# Side-chain changes in a minibinder against 3-hydroxyacyl-ACP dehydratase

The starting design is a 64-residue minibinder with no reliably predicted placement on its target, the 3-hydroxyacyl-ACP dehydratase of Brumimicrobium aurantiacum. All structures and outcomes here are computed rather than measured.

Target sequence: MLLKGFYTIKEIVKVSEKEYNAFIHLNKDHEIFLGHFPGNPVVPGVCMVQVLKELTSEITAKKLIMNTSNNIKFMSLINPNTSPEIKLSITLNTDNEDIIKVKNICYIEDKIALKMSVKYSIL

Starting binder: GIYIEIDPKTGEVSLDKIKSSDFEILFGISDEDKERAKKEVSKKTIKTYAKIFLSLFNDEFLNQ

Co-folded model of the target and the binder:
Amino acid sequence: MLLKGFYTIKEIVKVSEKEYNAFIHLNKDHEIFLGHFPGNPVVPGVCMVQVLKELTSEITAKKLIMNTSNNIKFMSLINPNTSPEIKLSITLNTDNEDIIKVKNICYIEDKIALKMSVKYSIL
Amino acid sequence: GIYIEIDPKTGEVSLDKIKSSDFEILFGISDEDKERAKKEVSKKTIKTYAKIFLSLFNDEFLNQ
């Protein structure tokens, strides 16, 4: 897996019927940060998209592939040296048997860092 | 859809053809900062990011 050792899952908590909070710890020493950026590590957006896919797969126990209609917006940069603890609020919509729609808000110390709206097809 | 053009022989990604929204996904920075990012991000790092991005859709993009 390309992101082996990128993060660890501290906890996944079901908050309501369709809502989960996932708590993760980023590995500040992961090799991907050497290239992005030397002396100033910033979490690449594609890494957080992959994290969300992996968490959603864990929560739903499904194999997933991302569809093309997605909306992803960064509100602030994530520095793993100063802010390695991420809370992901994950809201699932499973009304369609073949599709999972996900709304995610990533928090650093209760401040919004990233918002994602992603659709997955179930394999 | 979201596409990144990748050379099927070398795995190289063209930064100049990346849409603004895809750029923010790849690098976690604004489109206004992409010129600085080009100077600081190695080709190996870009290939790694492109592989992660493509795995979100399917693993056949590199064979097209």

Every mutation is in the binder, and each variant is built on and compared with the baseline, the best design up to that point.

## 1. Position 49

With leucine in place of Tyr49, the binder is predicted to bind more tightly. It now settles on the target, with Leu49 in its third helix resting against the target's Ile32, Pro44 and Val46. This nonpolar patch probably suits a compact aliphatic side chain better than a hydroxyl-bearing ring. The variant becomes the baseline.

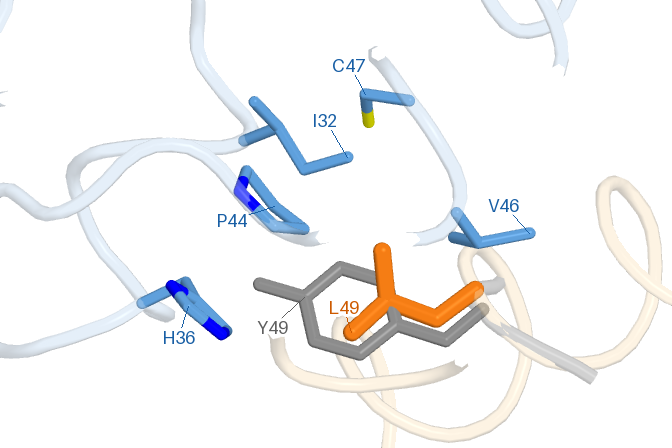
Leucine (orange) in place of Tyr49 (gray), with target residues Ile32, Pro44 and Val46 in blue. Dashes in these pictures mark polar contacts in a single prediction; the discussion ignores those that don't recur across predictions.

## 2. Positions 49 and 55

With phenylalanine in place of Leu49 and proline in place of Ser55, predicted binding is severely impaired. The binder's position becomes uncertain. Phenylalanine may crowd the leucine's patch, while proline could distort the third helix, where Ser55 made a backbone hydrogen bond to the target's Lys53. Leu49 and Ser55 stay.

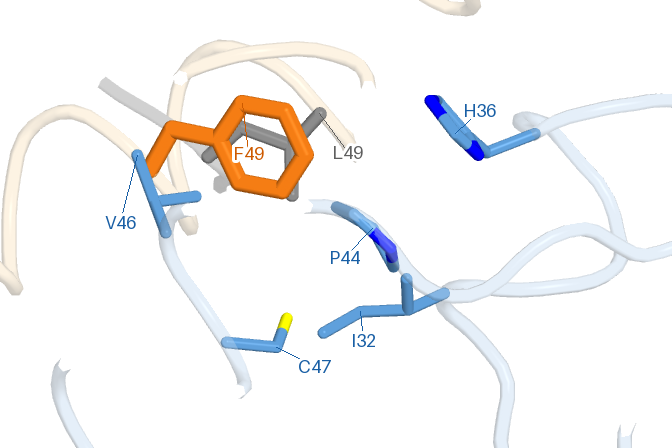
Phenylalanine in place of Leu49, with target Ile32, Pro44 and Val46.

## 3. Position 51

Arginine in place of Lys51 makes essentially no predicted difference. Both long, positively charged side chains lie against the target's Leu2 from the third helix, so the chemistry changes little. The baseline keeps lysine.

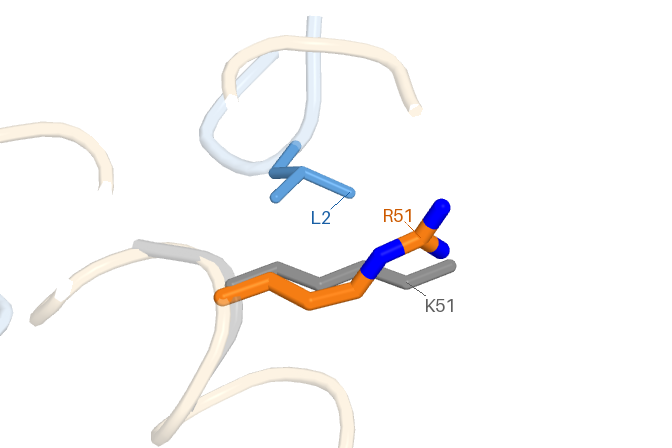
Arginine in place of Lys51, with target Leu2.

## 4. Positions 40 and 56

If methionine is put in place of Glu40 and aspartate in place of Leu56, predicted binding goes down. No dependable arrangement emerges. Glu40, in the second helix, only grazed the target, whereas Leu56 sat against the target's Val49, Gln50, Lys53 and Met66. A charge in that largely nonpolar site is the likelier cause, though it is not tested alone. Neither mutation is kept.

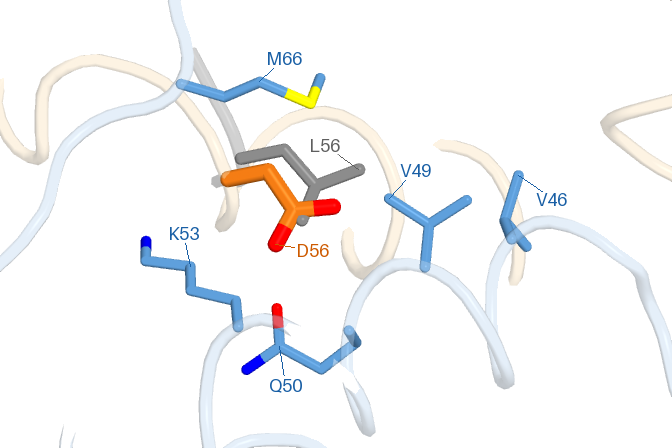
Aspartate in place of Leu56, with target Val49, Gln50, Lys53 and Met66.

## 5. Positions 37 and 42

Valine in place of Ala37 and leucine in place of Ser42 are predicted to favor complex formation. Val37, in the second helix, maintains contact with the target's Phe37. In the following loop, serine only brushed the target's Gly35, but Leu42 covers Gly35 and Pro38 and forms a backbone-to-backbone hydrogen bond with Gly35. Added nonpolar surface from either mutation could help, and both are carried forward.

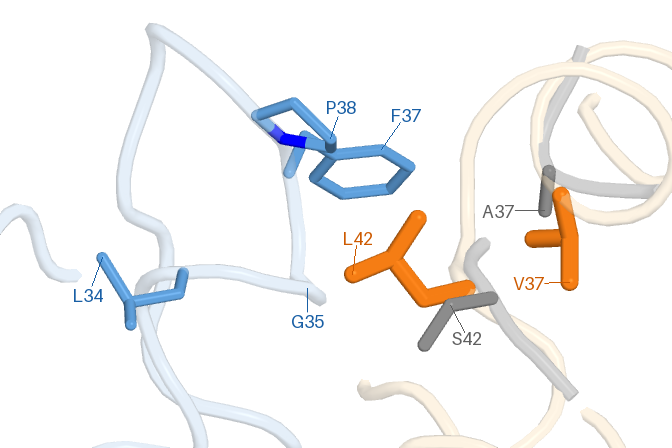
Leucine in place of Ser42 and valine in place of Ala37, with target Gly35, Phe37 and Pro38.

## 6. Positions 36 and 49

With leucine in place of Arg36 and histidine in place of Leu49, the binder is expected to bind far more loosely. It loses its defined placement. Arg36, in the second helix, was peripheral, so suspicion falls mainly on putting a polar ring against the target's Pro44 and Val46. The baseline stands.

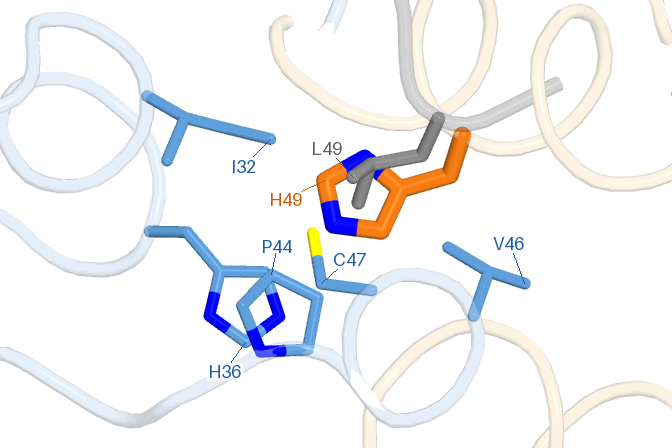
Histidine in place of Leu49, with target Ile32, Pro44 and Val46.

## 7. Positions 40 and 51

With threonine in place of Glu40 and arginine in place of Lys51, predicted binding is improved. Glu40 lay against the target's Phe37, which the shorter threonine only skims, while Arg51 meets the target's Leu2 more fully than lysine did. Removing a charge beside an aromatic ring may help. Arginine alone made no difference earlier, but on another baseline, so the credit remains uncertain. Both are adopted.

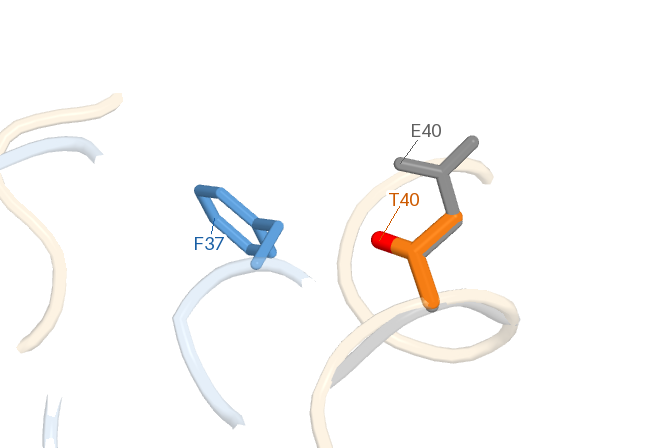
Threonine in place of Glu40, with target Phe37.

## 8. Positions 29 and 52

For valine in place of Ile29 and leucine in place of Ile52, the prediction is better binding. Loop residue 29 leaves the target's Phe37 and lightly touches its Leu77. In the third helix, Leu52 retains isoleucine's contacts with the target's Leu2, Leu3, Val46 and Gln50 and adds Cys47, perhaps because its branching fits better. Although Arg51's packing and backbone hydrogen bonds from the binder's Phe27 and Ser55 are lost, this pair sets the new baseline.

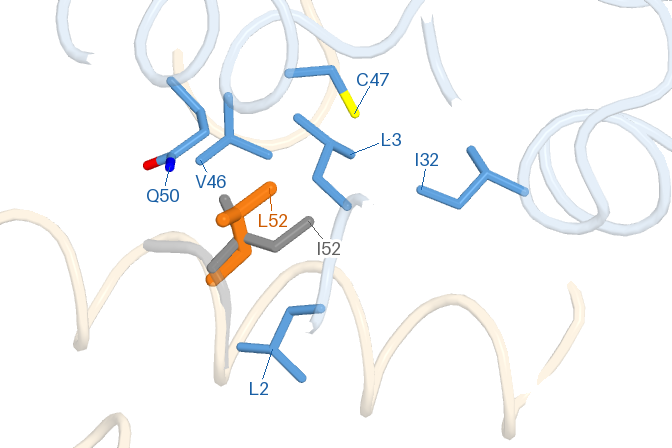
Leucine in place of Ile52, with target Leu2, Leu3, Val46, Cys47 and Gln50.

## 9. Positions 26 and 62

If asparagine is put in place of Leu26 and alanine in place of Leu62, predicted binding drops sharply. The model cannot place the binder reliably. Leu26, in the first helix, both covered the target's Val46 and hydrogen-bonded to its backbone, and polar asparagine is probably a poor cover. Leu62, in the fourth helix, had no consistent target contact but might support the fold. Both leucines stay.

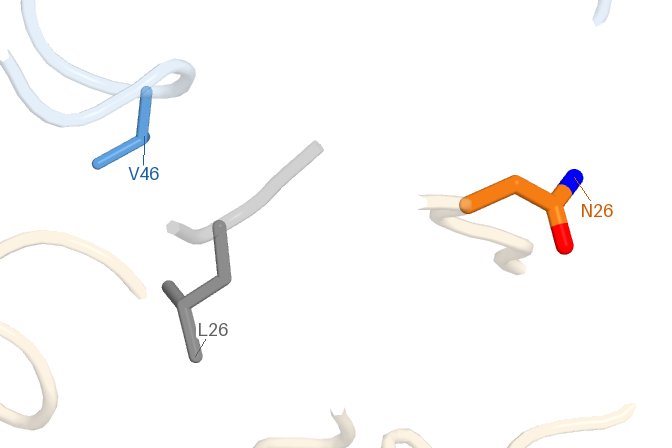
Asparagine in place of Leu26, laid onto the baseline's pose, with target Val46.

## 10. Positions 47 and 55

Arginine in place of Lys47 and tyrosine in place of Ser55 are predicted to disfavor complex formation. Both lie in the third helix. Residue 47 makes no lasting target contact in either form, and residue 55 remains marginal, shifting from the target's Leu2, Lys53 and Ile65 to Gln50 and Lys53. These contacts do not explain the decline, and the pair is dropped.

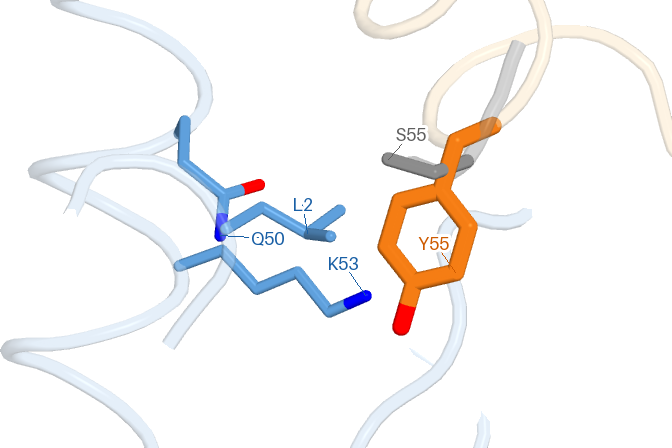
Tyrosine in place of Ser55, with target Leu2, Gln50 and Lys53.

## 11. Positions 25 and 55

With alanine in place of Ile25 and aspartate in place of Ser55, the binder is predicted to bind much more loosely. Ala25, in the first helix, still hydrogen-bonds to the target's Val46 backbone and touches its Ile72, but offers less nonpolar surface. Asp55 only grazes the target, and the binder's Ile2 leaves the target's Thr68. New packing by binder residues Val29 and Leu56 apparently does not compensate. The baseline is retained.

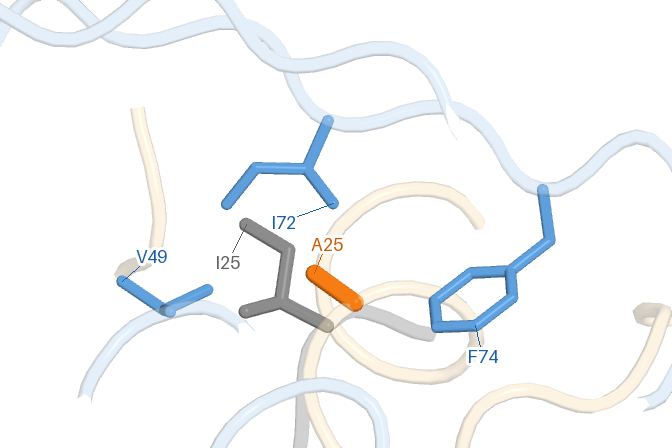
Alanine in place of Ile25, with target Val49, Ile72 and Phe74.

## 12. Positions 41 and 45

With tyrosine in place of Val41 and leucine in place of Thr45, computed binding is greatly impaired. No clear docking position remains. Loop residue Val41 lay against the target's Phe37, and Thr45, in the third helix, against its Gly35. Either larger replacement may overfill a close fit, and neither is adopted.

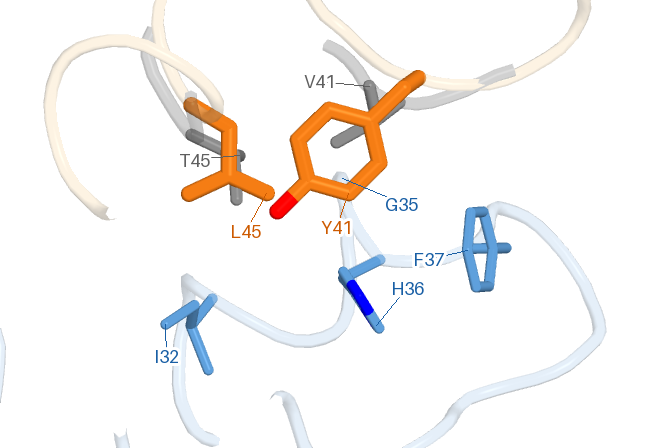
Leucine in place of Thr45 and tyrosine in place of Val41, with target Gly35 and Phe37.

## 13. Position 57

For proline in place of Phe57, the prediction is far worse binding. The ring, in the third helix, spanned the target's Met66, Asn67 and Thr68, whereas proline only brushes Ile65 and Met66. The binder's Ile2 also leaves Thr68, although its Ile25 gains a backbone hydrogen bond to the target's Gly45. Lost packing and helix distortion are both plausible causes. Phe57 stays.

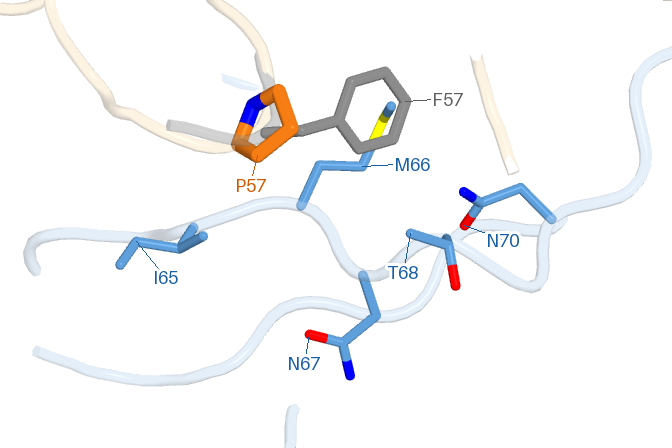
Proline in place of Phe57, with target Ile65, Met66, Asn67 and Thr68.

## 14. Positions 42 and 56

If proline is put in place of Leu42 and valine in place of Leu56, predicted binding falls steeply. Pro42, which has no amide hydrogen, loses the backbone bond to the target's Gly35 and the packing on Pro38. Val56 keeps leucine's side-chain partners but loses the backbone bond to the target's Met66. Contacts also shift around the binder's first helix, suggesting wider disruption. The baseline stands.

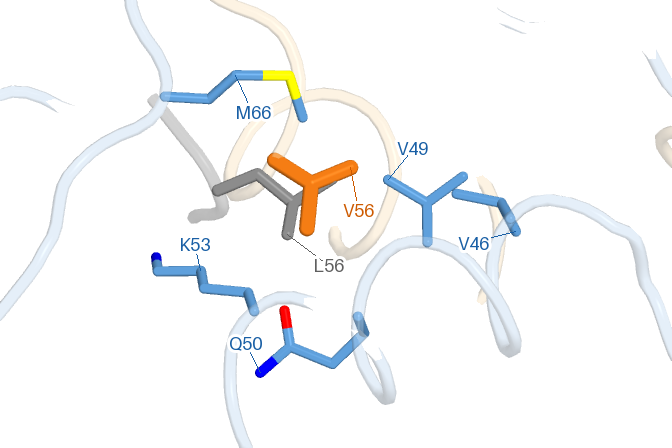
Valine in place of Leu56, with target Val49, Gln50 and Met66.

## 15. Position 59

Glutamate in place of Asp59 is predicted to leave complex formation about the same. This fourth-helix residue keeps its charge and its contact with the target's Leu123 but releases Ile65, a contact that appears dispensable. Aspartate is retained.

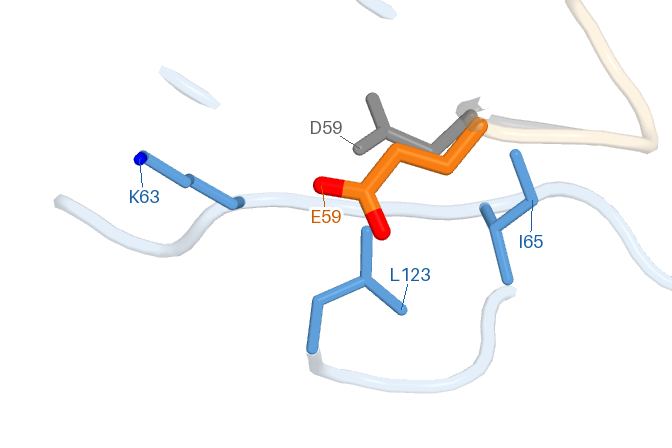
Glutamate in place of Asp59, with target Ile65 and Leu123.

## 16. Positions 26 and 53

With phenylalanine in place of Leu26 and tryptophan in place of Phe53, the binder is expected to bind more loosely. Phe26 hydrogen-bonds to the backbone of the target's Gly45 and Val46 but no longer packs against Val46. Trp53, in the third helix, still does. The larger side chains may fit less well around this valine, and neither is kept.

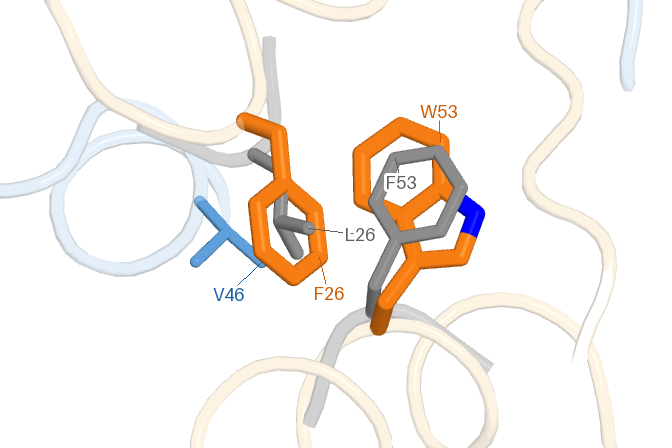
Phenylalanine in place of Leu26 and tryptophan in place of Phe53, with target Val46.

## 17. Positions 26 and 53

With tyrosine in place of Leu26 and histidine in place of Phe53, predicted binding is strongly impaired. Tyr26 maintains packing on the target's Val46 and adds a backbone bond to Gly45, but His53 scarcely reaches Val46. More polar surroundings probably suit this valine poorly, despite new contacts elsewhere. The baseline is unchanged.

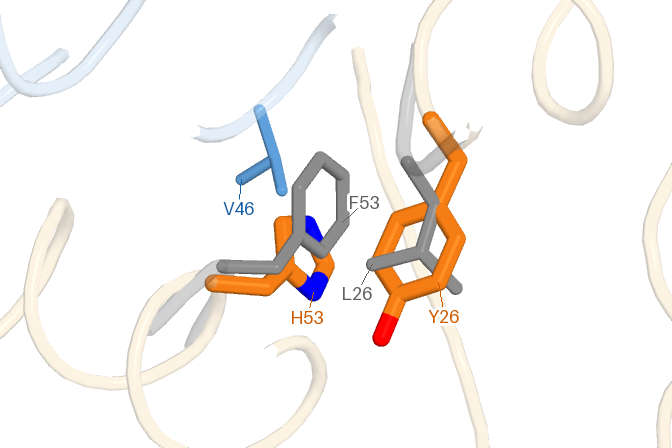
Tyrosine in place of Leu26 and histidine in place of Phe53, with target Val46.

## 18. Positions 24 and 26

For glutamine in place of Glu24 and phenylalanine in place of Leu26, the prediction is much worse binding. Residue 24, in the first helix, grazes the target's Phe74 either way. Phe26 gives up both packing and backbone bonding with the target's Val46, bonding to Gly45 instead. As with the other aromatic variants at position 26, the binder's Ile2 leaves the target's Thr68, hinting at a shifted fit. The pair is not adopted.

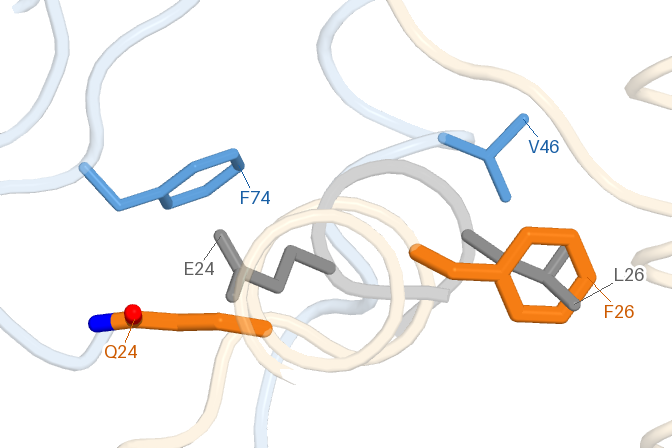
Phenylalanine in place of Leu26 and glutamine in place of Glu24, with target Val46 and Phe74.

## 19. Positions 26 and 49

If lysine is put in place of both Leu26 and Leu49, predicted binding goes far down. The binder has no settled position. Both leucines covered the target's Val46, and Leu49 also met Pro44, so burying positive charges there is probably costly. The leucines remain.

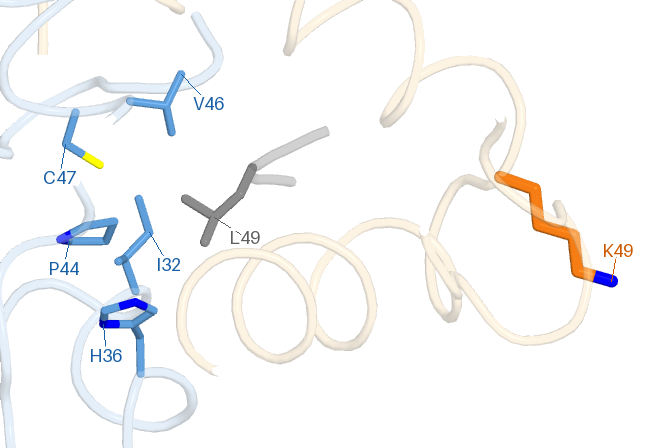
Lysine in place of Leu49, laid onto the baseline's pose, with target Ile32, Pro44 and Val46.

## The resulting design and what the predictions favor

The best design is variant 8, carrying Val29, Val37, Thr40, Leu42, Leu49, Arg51 and Leu52. It has a confidently modelled interface and far better predicted binding than the start.

Final binder: GIYIEIDPKTGEVSLDKIKSSDFEILFGVSDEDKERVKKTVLKKTIKTLARLFLSLFNDEFLNQ

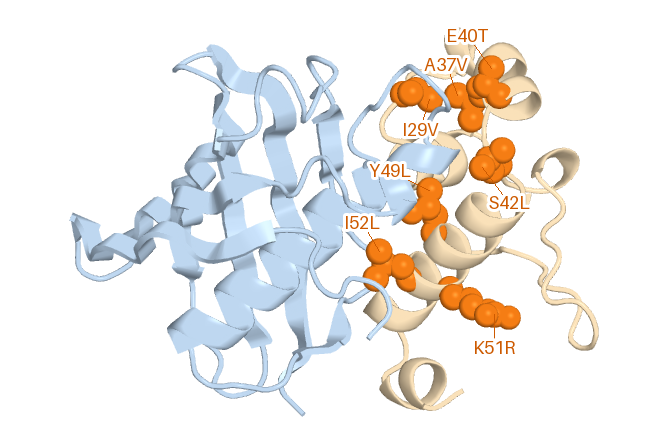
The final complex, with the target pale blue, the binder pale orange and side chains that differ from the start as orange spheres.

The predictions favor a nonpolar surface centered on the target's Val46, covered by the binder's Leu26, Leu49, Leu52 and Phe53. Leucine at 49 has the most direct support, since most other mutations come in pairs. On one side, the binder's Leu56 and Phe57 cover the target's Met66 and its neighbors. On the other, Val37, Val41, Leu42 and Thr45 fit the target's loop from Gly35 to Pro38 with small or aliphatic side chains. Backbone hydrogen bonds link the binder's Ile25 and Leu26 to the target's Val46, Leu42 to Gly35, and Leu56 to Met66.

Like-for-like charged substitutions appear tolerated at binder positions 51 and 59. The predictions argue against polar or charged side chains at 26, 49, 53 and 56, aromatic rings at 26 and 49, extra bulk at 41 and 45, trimming Ile25, and proline at 42 or within the third helix.